# Mutating a minibinder against a Sinosporangium FAS1 domain-containing protein

The target is a FAS1 domain-containing protein from Sinosporangium.

Target sequence: MAGKPVVTAAASSPTLTTFAAAVKRADLTETLNKAKDITVFIPSNEAFSKVPKDKLSQLLGDKQKLTKVLNYHVVEGRKTPDDLKQGTLQTIDGGELITKNENGEITVNDAKVTCGNITTANATVYIIDKVLQPE

Starting minibinder: DLYRKEALKILRKMLKKFIQGKIGTAEIMIILYDNEEIMSSASEKDAEDVFDEYVKENKVEITEDILKKRKDFLEVMRIFLKNRRQ

Here is the predicted structure of the unmutated complex.
């Protein structure tokens, strides 16, 4: 993963392929792969399976909504685990993420980080167990 | 007609990956929306037939997992077709 930009790395990862496909559908692949030093909270394929199918259909049928949701997963700068203990992060969508550390378990809003601080060529990745929804 | 034949080809291709566990229902739905005009030519019955044909031709064991995948495959198709009829 370290030698690949973030979306390319996700597309090559068996558990992150849905995220990569969603980014491609939103036409955000080049934007995210070329961004300098970002942090991306990537929902696993299992995380996407938790989204009710009717809500997923509404999201995928509206590229503007899809773009907002995907940008809500992206923060400027490479955030370390220490940075995630600060309590809030501003996303490139403009909305905020609430981060917490409970007995070594890092959460982003109500999503758990299952594997974090993963290096790609242009991004630090945190794999999460739920899709983040802006309000 | 040509759209329907292409839609069935897409259904068969993604079904193979879905049964193999390589993609989930979310990626199926993305494929449907990426090919919206073509896939609108298929029906839920087409998806059912394609699923049952694949299981028979490949001698797929009928487990609880396969029955759940069948239910999910048909539900995804139904929701896609419903949402585009507007």
């Amino acid at each position: 993963m370290a030698g690949k930009p973030v979306v390319t790395a996700a597309a090559s990862s068996p558990t992150l392929t849905t995220f990569a496909a969603a980014v491609k559908r939103a036409d955000l692949t080049e934007t995210l792969n070329k961004a300098k030093d970002i942090t991306v909270f990537i929902p696993s394929n299992e995380a996407f399976s938790k989204v009710p199918k009717d809500k997923l259909s509404q999201l995928l049928g509206d590229k503007q909504k899809l773009t907002k949701v995907l940008n809500y997963h992206v923060v400027e700068g490479r955030k370390t685990p220490d940075d995630l203990k600060q309590g809030t992060l501003q996303t490139i969508d403009g909305g905020e993420l609430i981060t917490k550390n409970e007995n070594g378990e890092i959460t982003v809003n109500d999503a758990k980080v299952t594997c974090g601080n993963i290096t790609t060529a242009n991004a630090t990745v945190y794999i999460i167990d739920k899709v983040l929804q802006p309000e | 007609d040509l759209y329907r034949k292409e839609a069935l080809k897409i259904l068969r291709k993604m079904l193979k990956k879905f049964i193999q566990g390589k993609i989930g229902t979310a990626e199926i739905m993305i494929i449907l929306y990426d090919n919206e005009e073509i896939m609108s030519s298929a029906s839920e019955k087409d998806a059912e037939d394609v699923f049952d044909e694949y299981v028979k031709e490949n001698k797929v064991e009928i487990t609880e997992d396969i029955l759940k995948k069948r239910k999910d495959f048909l539900e995804v198709m139904r929701i896609f077709l419903k949402n585009r009829r507007q």

Every structure and binding outcome here is predicted by computation, and none is measured.

## 1. A26R

If we introduce A26R, we see looser predicted binding than with the starting design, our first baseline. On binder helix 2, A26 rests against the target's F48. Arginine reaches further, hydrogen bonding to the target backbone at F48, S49 and V51, but it brings a positive charge near target K53, which loses its salt bridge to binder D72. Bulk and repulsion probably outweigh the new bonds.

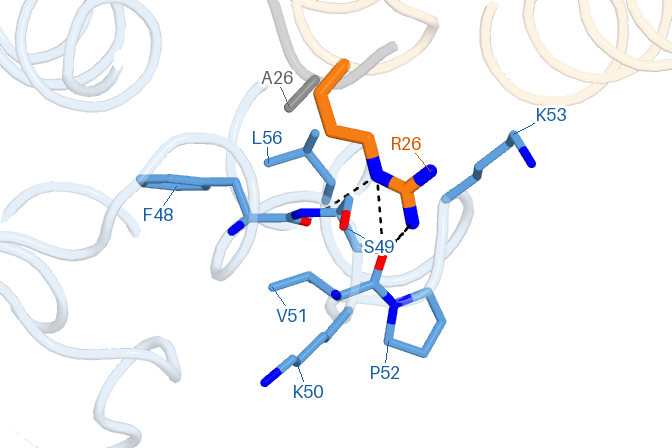
A26R, with the old side chain in gray, the new one in orange and target residues, including F48, S49, V51 and K53, in blue. Only one of the repeated predictions is pictured each time, with dashes for its possible hydrogen bonds; the discussion ignores those that don't recur across predictions.

## 2. E27D and E36Q

The mutant carrying E27D and E36Q shows better predicted binding. On helix 2, the shorter aspartate trades a hydrogen bond with target T17 for one with T18, and nestles against that residue. Q36 grazes target R25, where E36 had no steady contact, and binder N83 gains a hydrogen bond to target D54. Neither mutation can take sole credit, and both enter the new baseline.

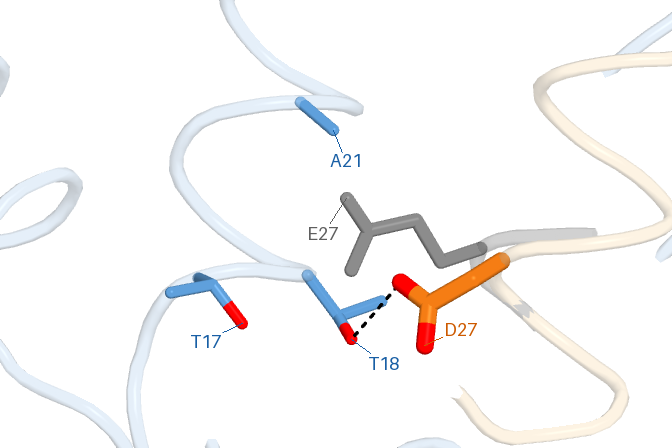
E27D beside target T17, T18 and A21.

## 3. A26L and D27T

It seems from the prediction that the mutant with A26L and D27T binds far less strongly than the baseline. In the baseline, A26 lightly brushes target T18, F48 and L56, while D27 hydrogen bonds to T18. The mutant cannot be placed reliably on the target, so crowding by leucine and loss of that bond are only guesses.

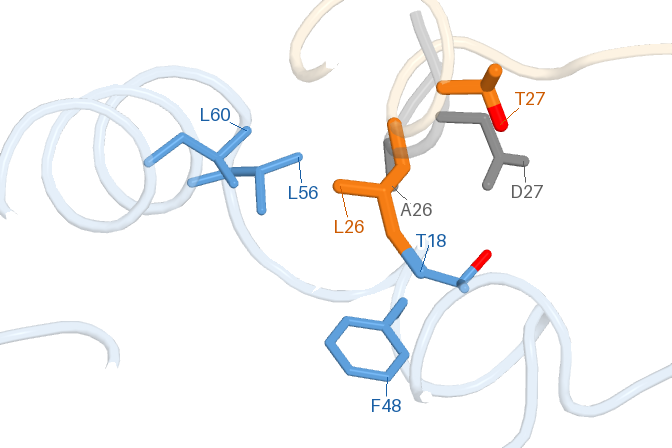
A26L and D27T with target T18, F48, L56 and L60.

## 4. D72E

The modelled interface after D72E is plausibly as stable as before. On helix 4, D72 forms a salt bridge with target K53, whereas the longer glutamate keeps the charge but makes no lasting contact. This particular bridge appears dispensable. The baseline keeps D72.

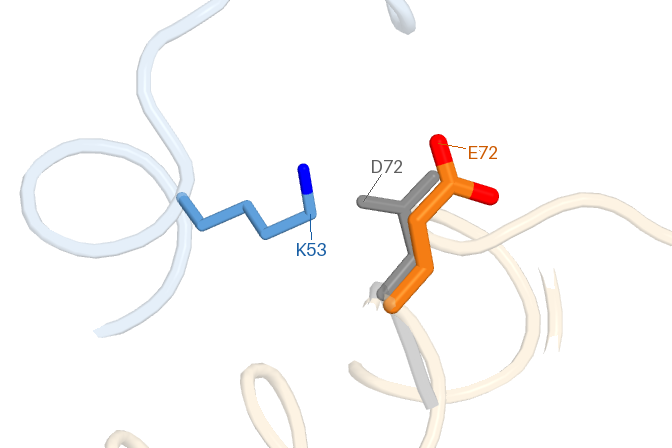
D72E next to target K53.

## 5. F80Q

Next comes F80Q, and the result is predicted to be a looser binder than the baseline. F80, on helix 4, only skims target S57. Glutamine hydrogen bonds to it, yet binder T25 loses contact with target K53, and hydrogen bonds vanish between the binder's Y33 backbone and target R25, and between binder N83 and target D54. The phenylalanine may support the binder's own shape.

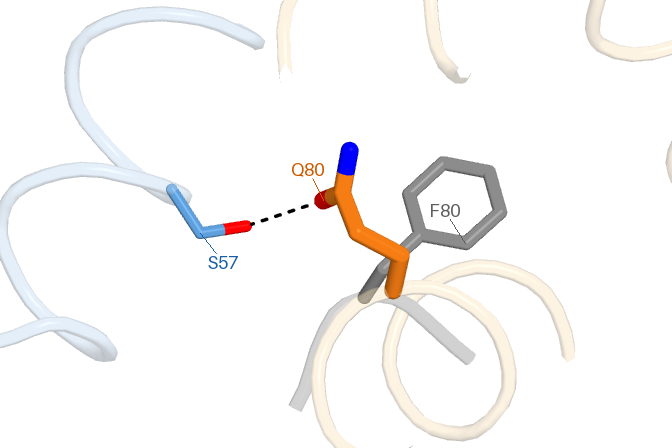
F80Q near target S57.

## 6. Y33H

Mutant Y33H behaves as a compromised binder in the prediction. Y33, on helix 2, lies across target R25, S57, L60 and G61. Histidine preserves the hydrogen bonds at this position but no longer packs against R25 or G61, suggesting that tyrosine's larger ring matters for covering this surface.

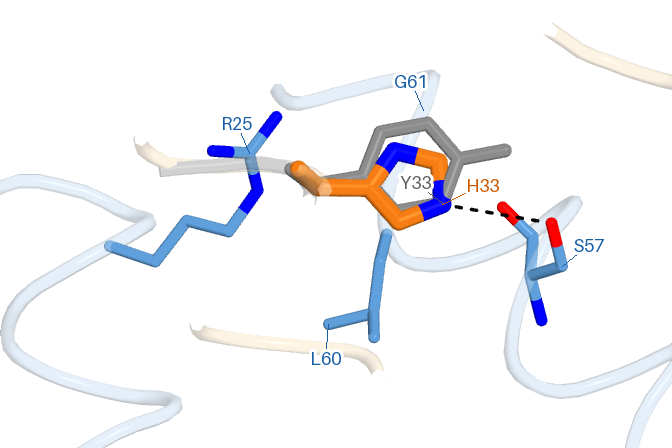
Y33H among target R25, S57, L60 and G61.

## 7. F80S

If we introduce F80S, predicted binding becomes much looser. Serine grazes target S57 just as phenylalanine does, so direct contact does not explain the drop. Binder T25, Y33 and N83 lose the same interactions as with F80Q, again suggesting a structural role for the ring.

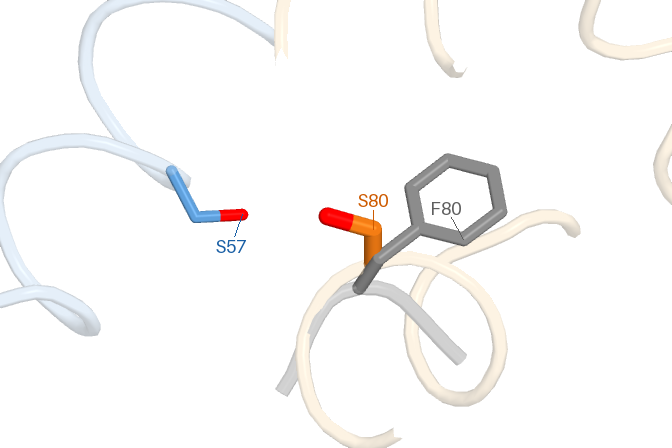
F80S beside target S57.

## 8. I30M and V76S

The mutant combining I30M and V76S shows much poorer predicted binding. On helix 2, methionine keeps isoleucine's contacts with target A21, A22 and L60. On helix 4, serine gives up most of valine's packing against target K53. Binder A26 gains contact with target L56, while the Y33 backbone loses its bond to target R25. Weaker packing around K53 may contribute, but the mutations' effects cannot be separated.

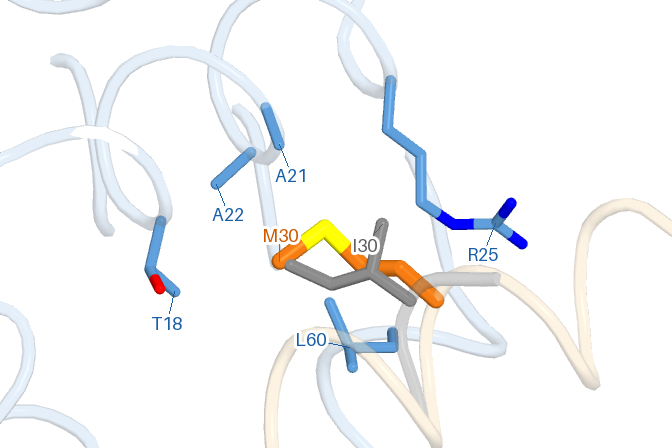
I30M with target T18, A21, A22, R25 and L60.

## 9. D72W

It seems that the D72W mutant binds less strongly than the baseline, as modelled. Tryptophan still leans on target K53 but cannot form a salt bridge, and binder N83 loses its bond to target D54. Since glutamate is tolerated without a bridge, the cost may come from added bulk or the loss of nearby negative charge.

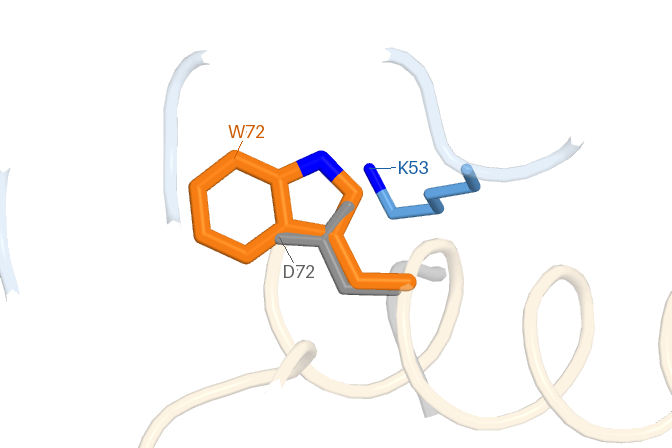
D72W alongside target K53.

## 10. A26Y

After A26Y, the modelled interface is plausibly far less stable. Where alanine makes only glancing contact, tyrosine presses against target F48, S49 and L56 and hydrogen bonds to the backbone of S49 and V51. Meanwhile, binder D27 loses its bond to target T18, and binder M29 loses contact with target K53. As with arginine, a large side chain here seems to dislodge other interactions.

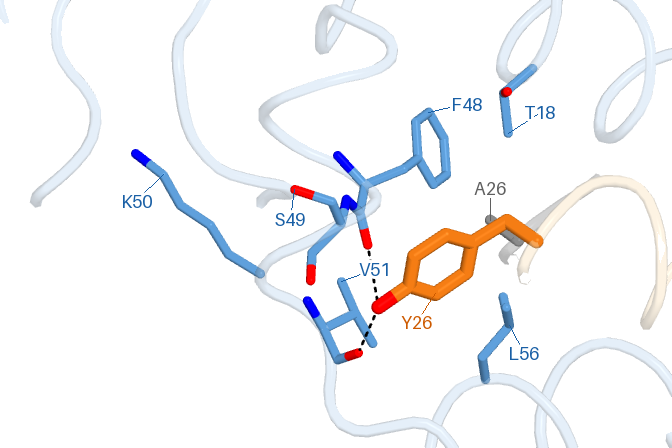
A26Y with target residues including T18, F48, S49, V51 and L56.

## 11. F80S and N83Q

Here F80S and N83Q are evaluated together, and the result is a much looser predicted binder. On helix 4, Q83 keeps asparagine's hydrogen bond to target S57 and now bonds to target D54 through that residue's backbone. S80 has no stable target contact. F80S alone already causes a large drop, and N83Q does not rescue it.

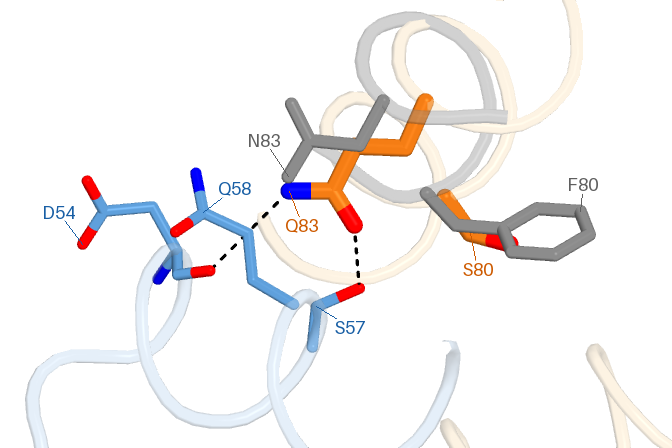
N83Q and F80S with target D54, S57 and Q58.

## 12. Q36T

Mutant Q36T is predicted to behave much like the baseline. Glutamine only brushes target R25, and threonine makes no consistent contact, so that light touch probably contributes little. Q36 stays.

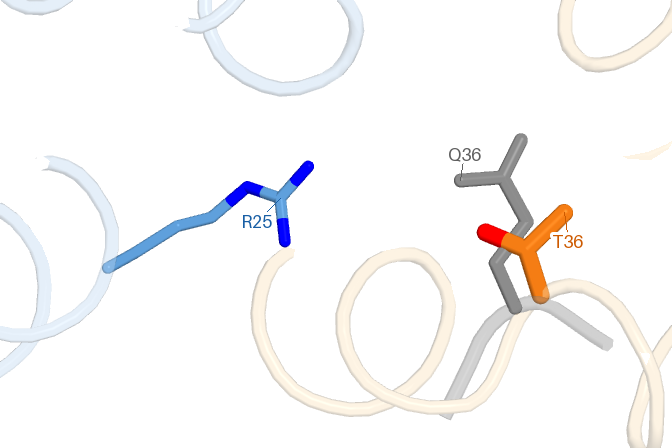
Q36T near target R25.

## 13. M29A

If we introduce M29A, we see looser computed binding. From helix 2, methionine stretches across target K53, L56, S57 and L60, while alanine reaches only L56. Binder T25 also loses its hold on K53. The long nonpolar side chain likely fills space that a methyl group cannot.

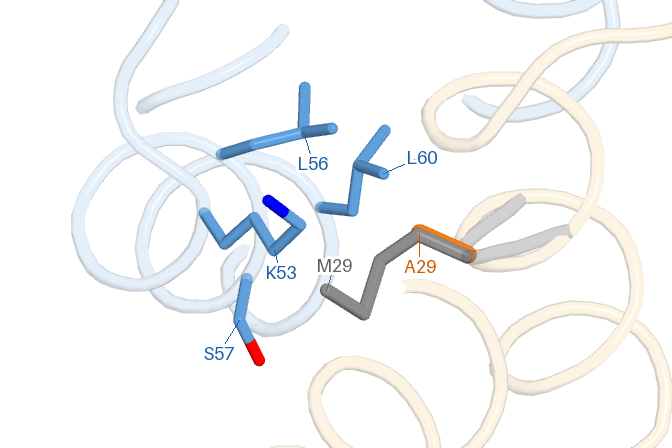
M29A among target K53, L56, S57 and L60.

## 14. Y33P and N83H

The mutant with Y33P and N83H shows far poorer predicted binding. Both original residues hydrogen bond to target S57, but the mutant has no trustworthy bound structure to compare. Proline removes the aromatic ring and may distort helix 2, though histidine's share of the loss is unknown.

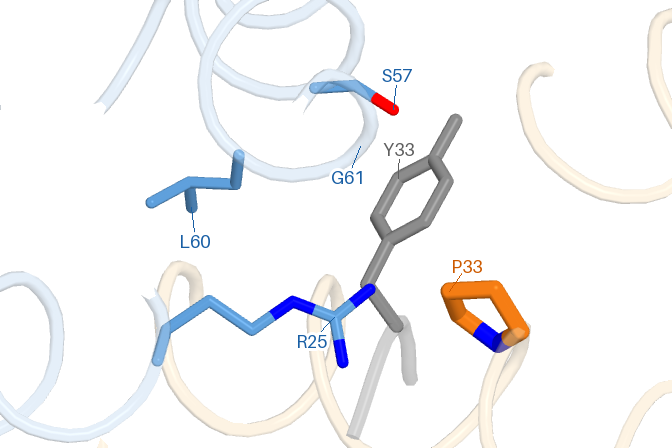
Y33P with target R25, S57, L60 and G61.

## 15. D72F

In the prediction, the D72F mutant seems to bind less strongly than the baseline. Phenylalanine replaces the salt bridge to target K53 with a faint touch, and binder M29 loses its packing against target K53 and L56. As with tryptophan, an aromatic ring appears to suit this site less than an acid.

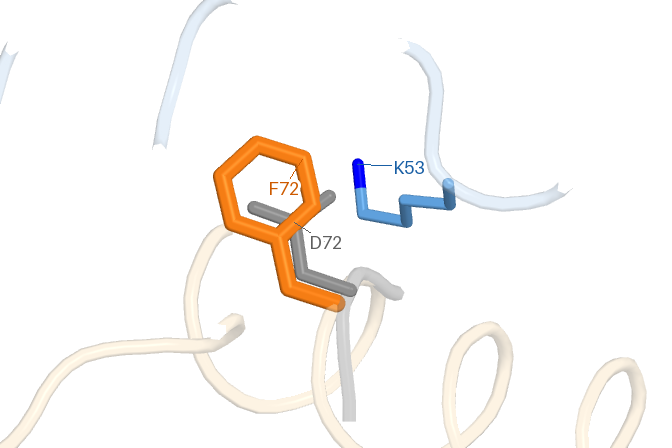
D72F next to target K53.

## 16. F80R

The predicted interface after F80R is plausibly much less stable. Arginine loses even the light contact with target S57, binder T25 and V76 stop packing against target K53, and the Y33 backbone releases target R25. Every replacement tried for F80 disturbs contacts elsewhere, so its hydrophobic ring may help position the binding helices.

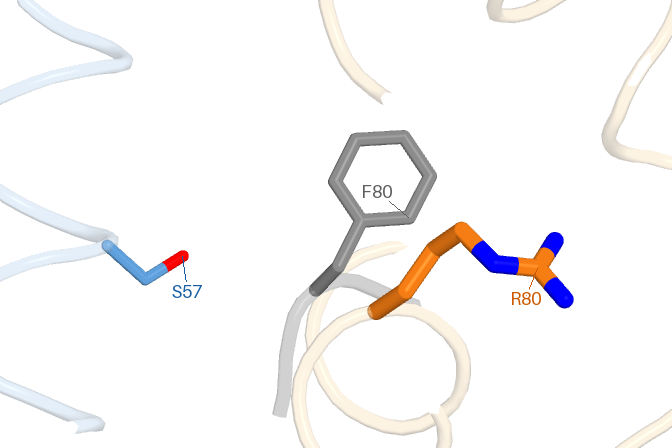
F80R near target S57.

## 17. T25V

Now T25V is evaluated, and the result is predicted to be a tighter binder than the baseline. On helix 2, valine swaps threonine's hydroxyl for a methyl and still rests on target K53, perhaps better matching lysine's hydrocarbon stem. Binder A26 gains packing against target L56, as does binder I30 against target R25.

Hydrogen bonds from binder Y33 to target R25 and the S57 backbone disappear, along with binder N83's bond to target D54, so these appear nonessential. T25V is carried forward.

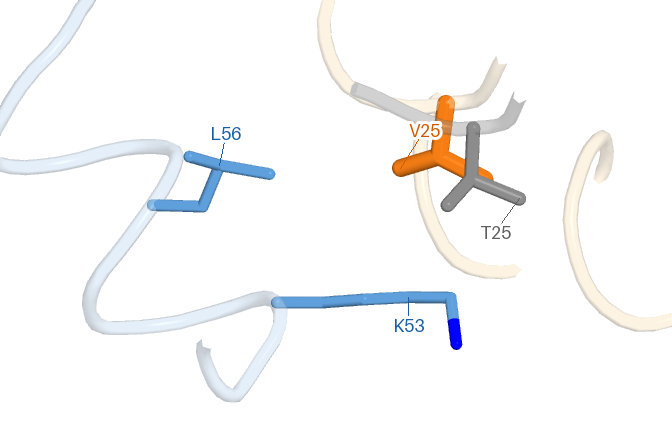
T25V beside target K53 and L56.

## What the target wants

The best design carries T25V, E27D and E36Q. It is predicted to bind better than the starting design, with a confidently modelled interface.

Final sequence: DLYRKEALKILRKMLKKFIQGKIGVADIMIILYDNQEIMSSASEKDAEDVFDEYVKENKVEITEDILKKRKDFLEVMRIFLKNRRQ

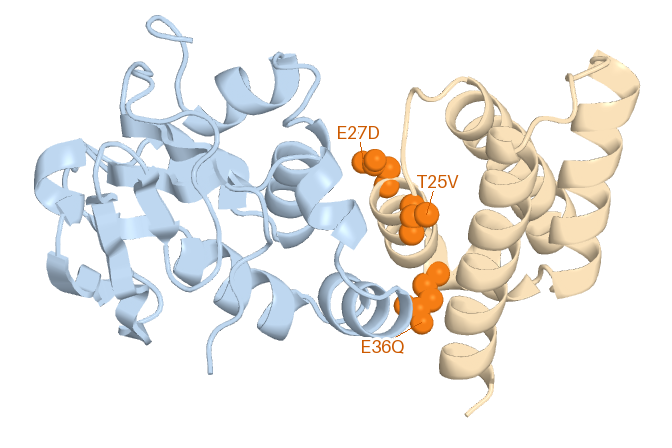
The final complex, with the target in pale blue, the binder in pale orange and the side chains changed by T25V, E27D and E36Q as orange spheres.

The predictions favor a largely nonpolar face on binder helix 2: valine at 25 against target K53, a small alanine at 26, a long methionine at 29 reaching from target K53 to L60, and tyrosine at 33 over target S57, L60 and G61. Binder I30 adds packing against target A21, R25 and L60, though it is never varied alone. Acids supply polar contacts, with binder D27 (favored together with Q36) bonding to target T18 and the untested D34 pairing with target R25.

On helix 4, binder D72, E75, V76 and I79 surround target K53, offering acids for its charge and nonpolar surface for its stem. Either acid serves at 72, and phenylalanine is favored at 80 despite hardly meeting the target.

The predictions argue against bulk at binder position 26, alanine at 29, histidine at 33, aromatics at 72 and polar or charged residues at 80. Overall, they favor preserving the fit of both helices over adding hydrogen bonds that disturb it.